# Mutating an antibody Fv against bacterial glycine cleavage system H protein

The Fv covers an acidic face of the bacterial glycine cleavage system H protein, where loops and strands carrying a few aromatic side chains adjoin helices near the C-terminus. All structures and binding outcomes here are computational predictions, not assay measurements.

Target: MSLVMNKFYYTEEHEWLKVEEGNIAVVGITDHAQDSLGDIVFLEMPKEGEDFTQGDEIGVIESVKTVSNLYIPVSGSIIEVNSDVVEDPAFVNSSPYDEGWLVRIEMTEPSELEDLLSADDYTELISKEE

Starting Fv: VH: QVQLQESGPGLVKPSETLSLTCTVSGFPVSLYDKHWVRQAPGKGLEWLGVIRRSGRTKYNTPFTSRLTISVDTSKNQFSLKLSSVTAADTAVYYCARGPFGSLEHWGQGTLVTVSS VL: EIVLTQSPDFQSVTPKEKVTITCRASQSVSTQLHWYQQKPDQSPKLLIKHATTLQSGIPSRFSGSGSGTDFTLTINSLEAEDAATYYCQQFRGYVSTFGQGTKLEIK

Folding the sequences together gives this model.
Amino acid sequence: MSLVMNKFYYTEEHEWLKVEEGNIAVVGITDHAQDSLGDIVFLEMPKEGEDFTQGDEIGVIESVKTVSNLYIPVSGSIIEVNSDVVEDPAFVNSSPYDEGWLVRIEMTEPSELEDLLSADDYTELISKEE
Amino acid sequence: QVQLQESGPGLVKPSETLSLTCTVSGFPVSLYDKHWVRQAPGKGLEWLGVIRRSGRTKYNTPFTSRLTISVDTSKNQFSLKLSSVTAADTAVYYCARGPFGSLEHWGQGTLVTVSS
Amino acid sequence: EIVLTQSPDFQSVTPKEKVTITCRASQSVSTQLHWYQQKPDQSPKLLIKHATTLQSGIPSRFSGSGSGTDFTLTINSLEAEDAATYYCQQFRGYVSTFGQGTKLEIK
């Protein structure tokens, strides 16, 4: 059973988003996604200061099985990249919702949160896919 | 597993409203962004609009005054209404869905002819 | 409004040849550009999503490249069943457009 965090937002591509303060949010991949990918060995992350529109590809996640893309859940600017996970991608496997966070963004269109899945909706989505 | 099926009248008179329904099976309609696309005979694909899971809609510019997309969660359906139709609206109409507009699932399509 | 222009409109090709279809956007769509195949009397089928990602179940002879405004669909070693019309689609900002299509026929 994949863990799903209440009060987070989710995408159909298995990203999560947590609102921290104001328009600041943190983004990563779900427990379901890391389990499906297997051991993650390489991350290519965006540069701080880059601007993106909701759904843009912002990074690449490489596991022993496959390569997958990271898509930004809402429009925003990259304000921080987690250097710890870039150096040790295994944090994404062991702690996908905490130490395994990938980027911090400043949301430029916070109303786009309304289009994301709730934890309950995401739980239903992955139960149909599994 | 996910299936989409368009239904509605195949013939519509000019100036009337074209009304189509997409029935979704396999998953709740409320979880996904829902799209309509059409294709006039012998022509290319034309995106009409989307209704997001939140209920927000976006329509292709030429259709903003004539198009309504709506959802009926109790029937697991979403619908298209296109008002004031002309012969130019004759097309095969498709419902579709996919993450970030990458339309992974399509209905079979239904031909609607606008003719007197 | 973002206009997508495909090239060529039509191409007659020999089996086993490499085929390249281009799609140019009137403004940047980042990587939110998808490719579809449509055979006569069928619904479109997603081939490539997000410019480069091969959709599950699609043969590896298909590939996509590009970002921003210039995109390419490549069919490496064309097969007879690849005769179809191909469309690019952008979805940046929740308003989408399709290219006009490229029809491939087998010689």
């Amino acid at each position: 059973m994949s863990l799903v965090m209440n009060k987070f937002y989710y995408t159909e591509e298995h990203e999560w988003l947590k609102v921290e303060e104001g328009n600041i949010a943190v983004v990563g991949i779900t427990d379901h996604a890391q389990d499906s990918l297997g051991d993650i060995v390489f991350l290519e992350m965006p540069k701080e200061g880059e601007d993106f529109t909701q759904g843009d590809e912002i990074g690449v996640i490489e596991s022993v099985k496959t390569v997958s893309n990271l898509y930004i859940p809402v429009s925003g600017s990259i304000i921080e990249v987690n250097s710890d996970v870039v150096e040790d991608p295994a944090f994404v496997n062991s702690s996908p919702y905490d130490e395994g966070w990938l980027v911090r963004i400043e949301m430029t269109e916070p109303s786009e949160l309304e289009d994301l899945l709730s934890a309950d909706d995401y739980t239903e989505l992955i139960s149909k896919e599994e | 597993q996910v299936q989409l099926q368009e239904s509605g009248p195949g013939l519509v008179k000019p100036s009337e409203t074209l009304s189509l329904t997409c029935t979704v099976s396999g998953f709740p309609v409320s979880l996904y962004d829902k799209h309509w696309v059409r294709q006039a005979p012998g022509k290319g694909l034309e995106w009409l609009g989307v209704i997001r899971r939140s209920g927000r809609t976006k329509y292709n510019t030429p259709f903003t005054s004539r198009l309504t997309i709506s959802v009926d969660t109790s029937k697991n359906q979403f619908s298209l209404k296109l008002s004031s139709v002309t012969a130019a609206d004759t097309a095969v109409y498709y419902c579709a869905r996919g993450p970030f507009g990458s339309l992974e699932h399509w209905g079979q399509g239904t031909l609607v002819t606008v003719s007197s | 409004e973002i206009v997508l222009t495909q090239s060529p409109d039509f191409q007659s090709v020999t089996p086993k040849e490499k085929v390249t279809i281009t799609c140019r956007a009137s403004q940047s769509v980042s990587t939110q550009l998808h490719w579809y195949q449509q055979k006569p009397d069928q619904s479109p089928k997603l081939l490539i999503k997000h410019a480069t990602t091969l959709q599950s179940g699609i043969p590896s002879r298909f590939s996509g490249s590009g970002s921003g405004t210039d995109f390419t669909l490549t069919i490496n070693s064309l097969e007879a069943e690849d005769a179809a019309t191909y469309y690019c689609q952008q979805f940046r900002g929740y308003v989408s457009t399709f290219g006009q299509g490229t029809k491939l026929e087998i010689k």

Numbering is sequential along each chain. H: and L: mark the binder's heavy and light chains, and target residues have no prefix. Each trial mutates the baseline, meaning the best design so far.

## Trial 1: H:F27E + H:P99K

With H:F27E + H:P99K, predicted affinity falls sharply, and the starting Fv remains the baseline. In CDR-H1, H:Phe27 rests against Lys128, whereas glutamate finds no stable partner. In CDR-H3, lysine trades proline's packing on Glu12 and Glu13 for a salt bridge to Glu13. The binder shifts, and neighbouring CDR-H1 residues lose Asp121 and Glu124.

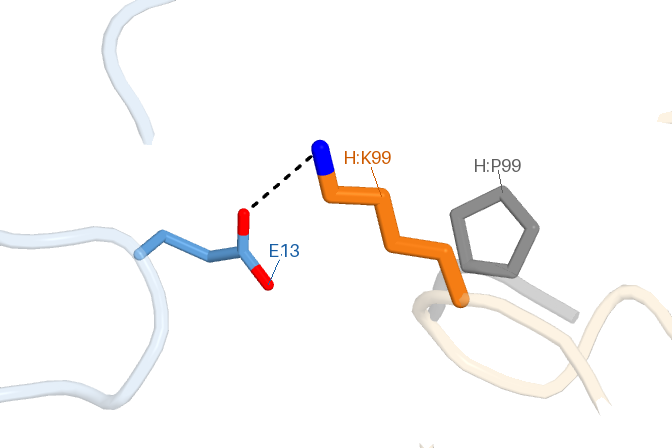
H:P99K near Glu13, with the old binder laid onto the new pose, the old side chain gray, the new one orange and the target blue. The close-ups each come from a single predicted structure, whose polar contacts are dashed; only those that persist from model to model count as bonds in the text.

## Trial 2: H:F27L + L:Q32N

H:F27L + L:Q32N outperforms the baseline in silico and replaces it. H:Leu27 keeps Lys128 and adds Leu125, suggesting that a branched aliphatic side chain suits this helix. In CDR-L1, the shorter L:Asn32 retains the hydrogen bond to Asp56 but gives up Gln54 and Gly55. Elsewhere, H:Arg97 gains a salt bridge to Glu12, while H:Tyr32 loses its packing on Glu12 and Leu125. Either mutation could be responsible for the gain.

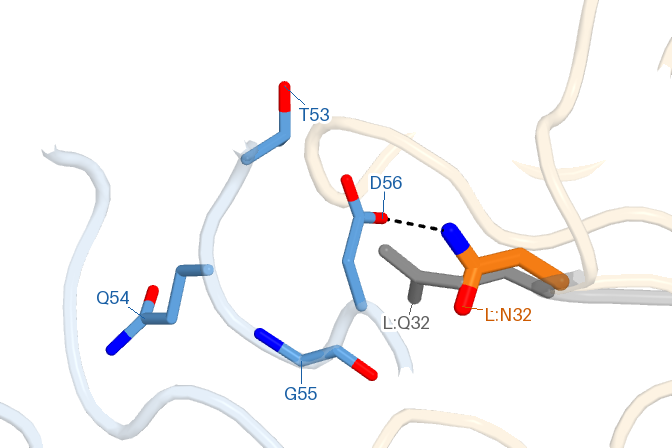
L:Q32N beside Thr53, Gln54, Gly55 and Asp56.

## Trial 3: H:G26R + H:P99R

H:G26R + H:P99R underperforms by a wide margin in silico and is dropped. H:Gly26 only grazes Lys128, and arginine there makes no lasting contact. H:Arg99 hydrogen-bonds to the Glu12 backbone and pairs with Glu13, but H:Arg97 loses its bridge to Glu12 and H:Leu31 leaves Glu124. The nearby arginines may compete for the same acidic loop.

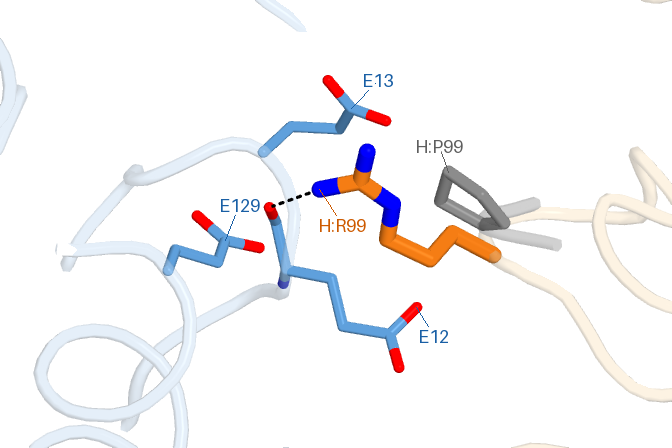
H:P99R with Glu12, Glu13 and Glu129.

## Trial 4: H:R56S + L:S30H

Predicted affinity rises with H:R56S + L:S30H, and both mutations are kept. Where L:Ser30 hardly reaches Asp56, histidine lies against Phe52, Asp56 and Glu57. In CDR-H2, serine gives up H:Arg56's hydrogen bond to Ser111 and salt bridge to Asp115. The ring's added packing plausibly outweighs that loss, though the effects are not separated.

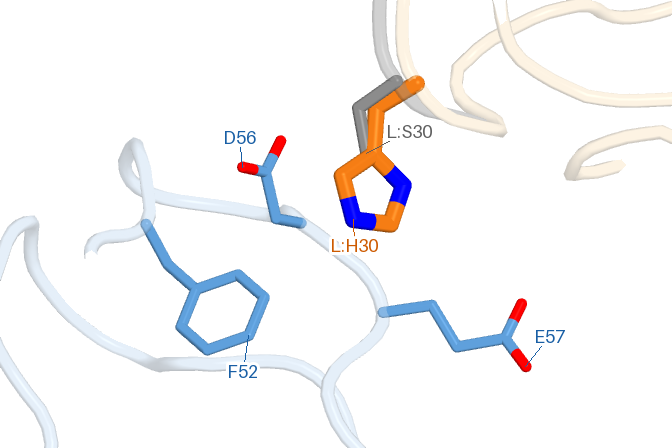
L:S30H beside Phe52, Asp56 and Glu57.

## Trial 5: H:R53S + H:F100H

H:R53S + H:F100H lowers predicted affinity steeply, so the baseline stands. H:Arg53 lies along Asp115, Leu116 and Leu117, hydrogen-bonds to the Leu116 backbone and pairs with Asp121. H:Phe100 nestles among Thr11, Glu13, Gly55 and Tyr71. The variant docks differently, with serine at Ser68, Asn69 and Tyr71 and histidine at Asp56 and Glu57. One or both original side chains probably help set the orientation.

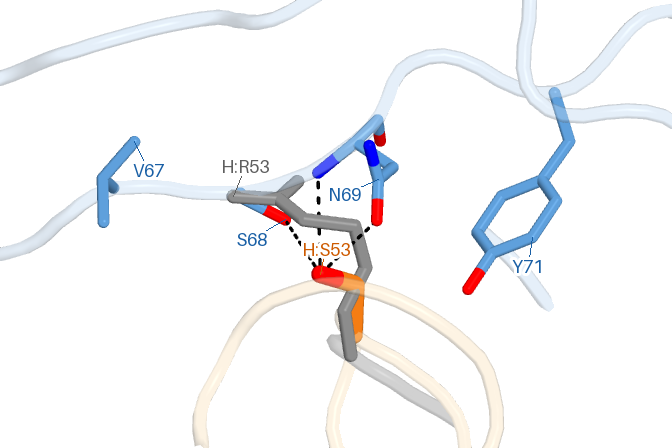
H:R53S near Ser68, Asn69 and Tyr71, with the old binder laid onto the new pose.

## Trial 6: H:L27D + H:R53F

In silico, H:L27D + H:R53F greatly underperforms and is discarded. Aspartate loses leucine's hold on Leu125 and Lys128, and phenylalanine keeps none of H:Arg53's contacts. The binder shifts, taking H:Leu31 off Asp121 and Glu124 and H:Ser54 off Glu114. Adding an acid while removing a base likely suits this acidic surface poorly.

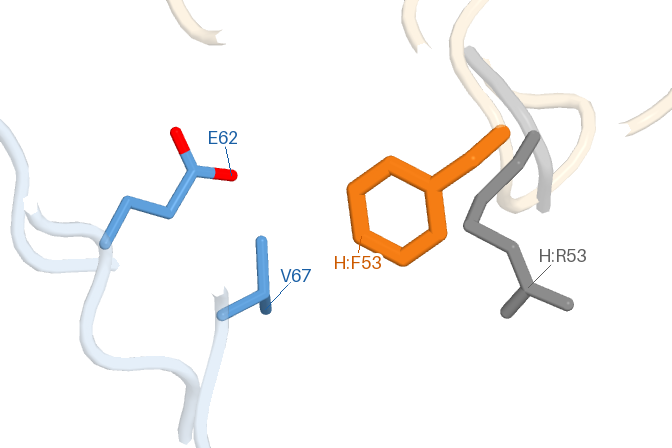
H:R53F with Glu62 and Val67, the old binder overlaid on the new pose.

## Trial 7: H:L27F + L:H30S

H:L27F + L:H30S restores two starting residues, and predicted affinity falls far below the baseline, which is retained. Phenylalanine now holds neither Leu125 nor Lys128, and serine merely brushes Asp56. The salt bridges from H:Arg97 to Glu12 and from framework L:Lys49 to Glu13 also disappear. This supports H:Leu27, L:His30 or both as contributors to the earlier gains.

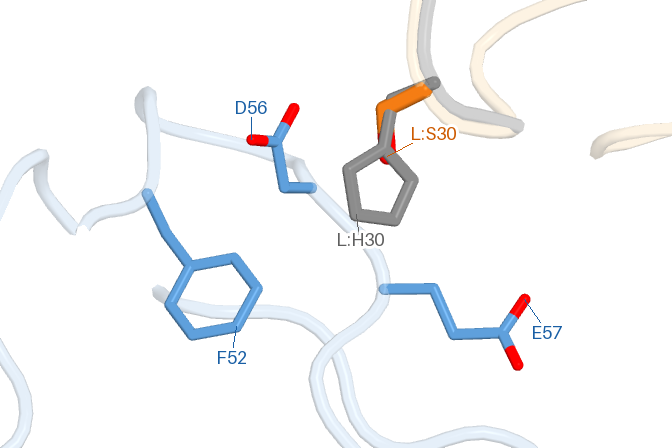
L:H30S next to Phe52, Asp56 and Glu57.

## Trial 8: H:L31D + H:R53E

H:L31D + H:R53E brings a large fall in predicted affinity and is set aside. In the baseline, H:Leu31 touches Leu117, Asp121 and Glu124, and H:Arg53 pairs with Asp121. The variant cannot be placed reliably, so its contacts are unknown. Repulsion between the new carboxylates and the acidic helices is a reasonable inference.

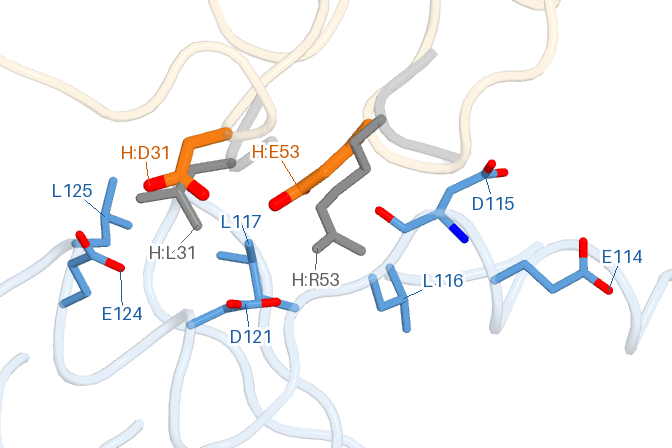
H:L31D and H:R53E laid onto the earlier pose, near Asp115, Leu117, Asp121 and Glu124.

## Trial 9: H:Y32L + H:P99F

The H:Y32L + H:P99F variant underperforms heavily in silico and is not kept. H:Tyr32 only skims Glu12 in the baseline, while H:Pro99 fits against Glu12 and Glu13. No dependable docking emerges, so contacts cannot explain the result. Replacing compact, rigid proline with a bulky aromatic might distort CDR-H3.

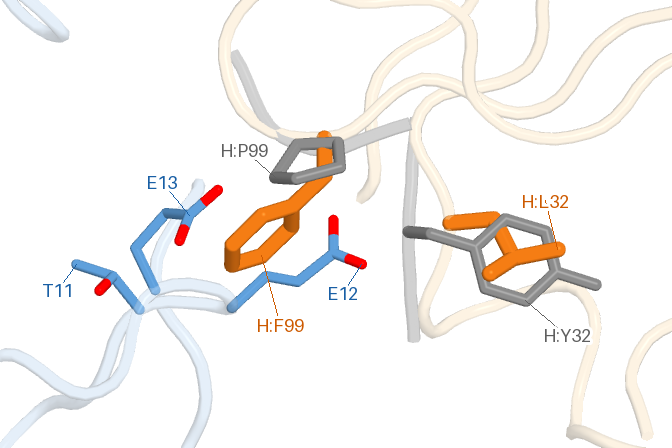
H:Y32L and H:P99F laid onto the earlier pose, beside Thr11, Glu12 and Glu13.

## Trial 10: L:H30G + L:N32R

Predicted affinity drops markedly with L:H30G + L:N32R, leaving the baseline unchanged. Arginine turns asparagine's hydrogen bond to Asp56 into a salt bridge and reaches Gly55 and the Gln54 backbone. Glycine, however, forfeits all of histidine's packing. The new charge pair apparently cannot offset the missing ring, or arginine carries a cost of its own.

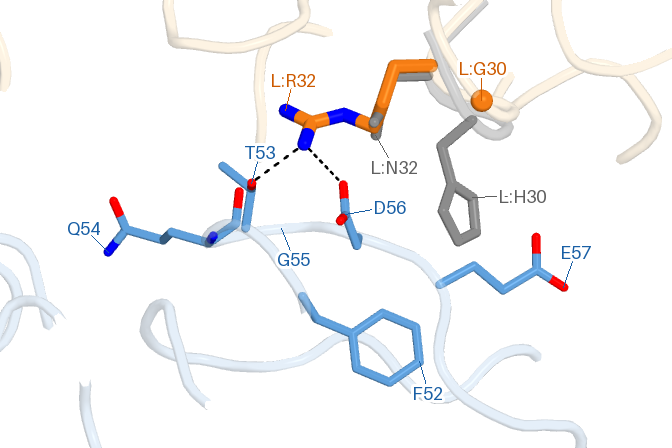
L:H30G and L:N32R along the target stretch from Phe52 to Glu57.

## Trial 11: H:S56T + H:P99R

H:S56T + H:P99R underperforms in silico, and neither mutation carries forward. Position H:56 has no steady contact as serine or threonine, making H:Arg99 the likelier cause. It packs against Glu12 and Glu13, bonds to the Glu12 backbone and pairs with Glu129. Yet H:Arg97 again loses Glu12, and H:Leu27 loses Leu125, so local gains seem to cost contacts elsewhere.

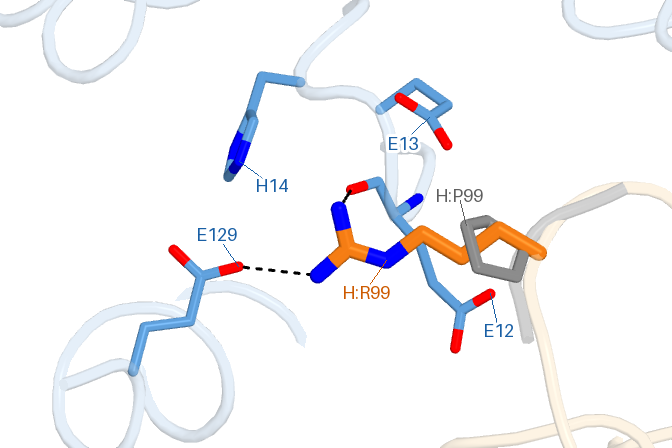
H:P99R among Glu12, Glu13, His14 and Glu129.

## Trial 12: H:R52K + L:H30S

With H:R52K + L:H30S, predicted affinity falls and the baseline holds. Lysine preserves H:Arg52's salt bridge to Asp115 but not its packing there. Serine loses histidine's contacts with Phe52, Asp56 and Glu57. Since the charge pair survives, reduced packing at either site is the probable cost.

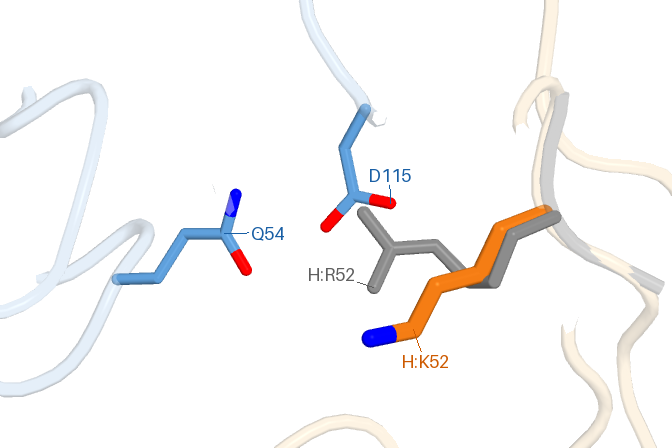
H:R52K with Gln54 and Asp115.

## Trial 13: H:S30R + L:V95I

H:S30R + L:V95I raises predicted affinity and becomes the baseline. H:Ser30 has no stable partner, whereas arginine reaches Asp121 and Glu124, a helical turn apart, and forms salt bridges. In CDR-L3, neither valine nor isoleucine at L:95 steadily engages the target. L:His30 loses Glu57. The new bridges are the likeliest explanation, although an indirect effect of isoleucine remains possible.

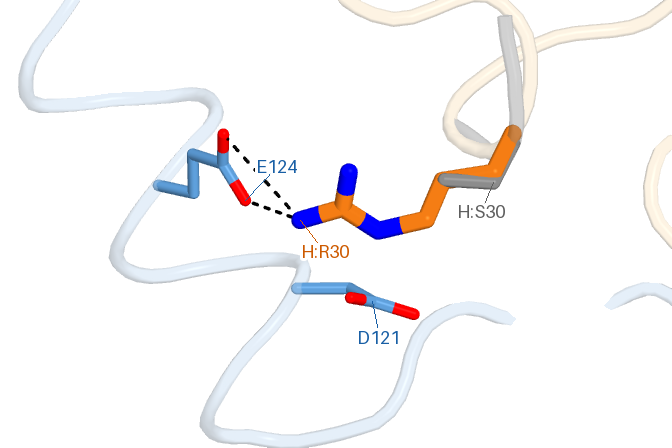
H:S30R beside Asp121 and Glu124.

## Trial 14: H:S54D + H:R97L

H:S54D + H:R97L underperforms severely in silico and is rejected. In the baseline, H:Ser54 touches Glu114 and hydrogen-bonds to Asp115, while H:Arg97 pairs with Glu12. The variant's placement is too uncertain to assign contacts. Charge mismatch is plausible, as one mutation puts an acid beside acids and the other removes a positive partner.

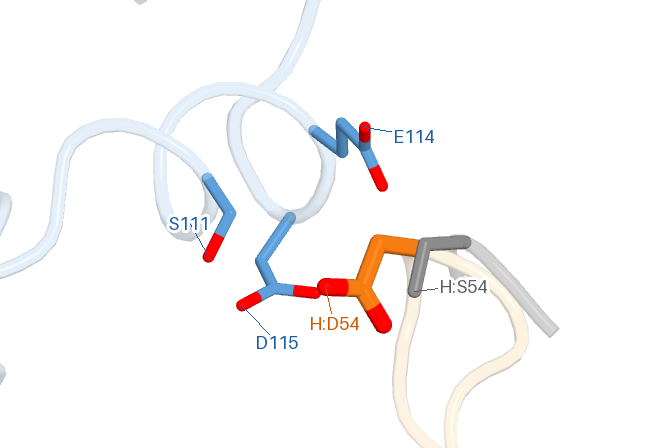
H:S54D laid onto the earlier pose, near Ser111, Glu114 and Asp115.

## Trial 15: H:R52L + L:H30S

Predicted affinity falls sharply with H:R52L + L:H30S, so the baseline stays. Leucine still touches Asp115 but loses arginine's salt bridge there and its hydrogen bond to Gln54. Serine gives up Phe52 and scarcely meets Asp56. The fall exceeds that in trial 12, which shares L:H30S, suggesting that positive charge matters at H:52, although the baselines differ.

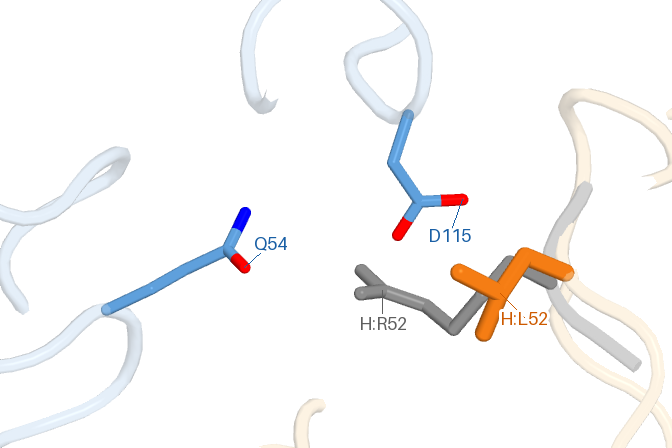
H:R52L with Gln54 and Asp115.

## H:F27L + H:S30R + H:R56S + L:S30H + L:Q32N + L:V95I

The best design comes from trial 13 and includes the mutations of trials 2 and 4. It far outperforms the starting Fv in silico, and its interface is predicted with confidence.

Final Fv: VH: QVQLQESGPGLVKPSETLSLTCTVSGLPVRLYDKHWVRQAPGKGLEWLGVIRRSGSTKYNTPFTSRLTISVDTSKNQFSLKLSSVTAADTAVYYCARGPFGSLEHWGQGTLVTVSS VL: EIVLTQSPDFQSVTPKEKVTITCRASQSVHTNLHWYQQKPDQSPKLLIKHATTLQSGIPSRFSGSGSGTDFTLTINSLEAEDAATYYCQQFRGYISTFGQGTKLEIK

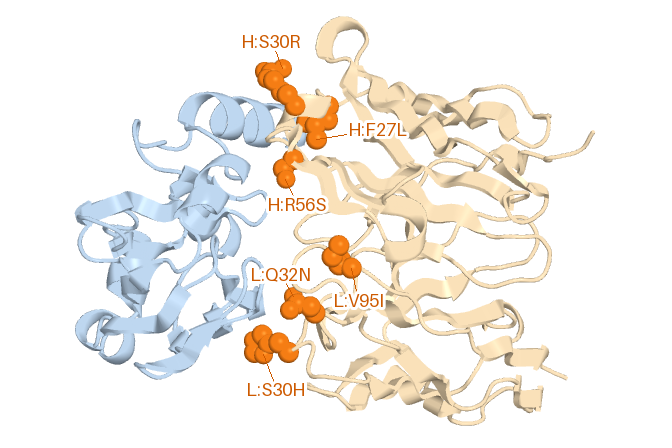
The final complex, with the target pale blue, the binder pale orange and side chains that differ from the start as orange spheres.

## What the predictions favor against this target

Along the acidic helices, the predictions favor basic side chains combined with aliphatic packing. H:Arg30 pairs with Asp121 and Glu124, H:Arg52 pairs with Asp115, and H:Arg53 lies over Asp115 and Leu117. H:Leu27 covers Leu125 and Lys128, H:Leu31 meets Leu117, and small, neutral H:Ser54 hydrogen-bonds to Asp115.

Across the loops and strands, they favor H:Arg97 at Glu12, compact H:Pro99 beside it, and aromatic H:Phe100 against Thr11 and Tyr71. On the light chain, they favor a ring at L:30 against Phe52 and Asp56, with a short amide at L:32. L:Lys49 and L:Arg92 add salt bridges to Glu13 and Asp56, but neither is tested by mutation.

Because every trial pairs mutations, these preferences remain inferences. The modelled outcomes argue against acids at H:27, H:31, H:53 or H:54, against shrinking L:His30, and against replacing H:Arg52 or H:Arg53. They also discourage exchanging H:Pro99 for a long or bulky residue, even one that forms a salt bridge. Added positive charge fares best where it reaches target carboxylates while leaving the surrounding interface largely in place.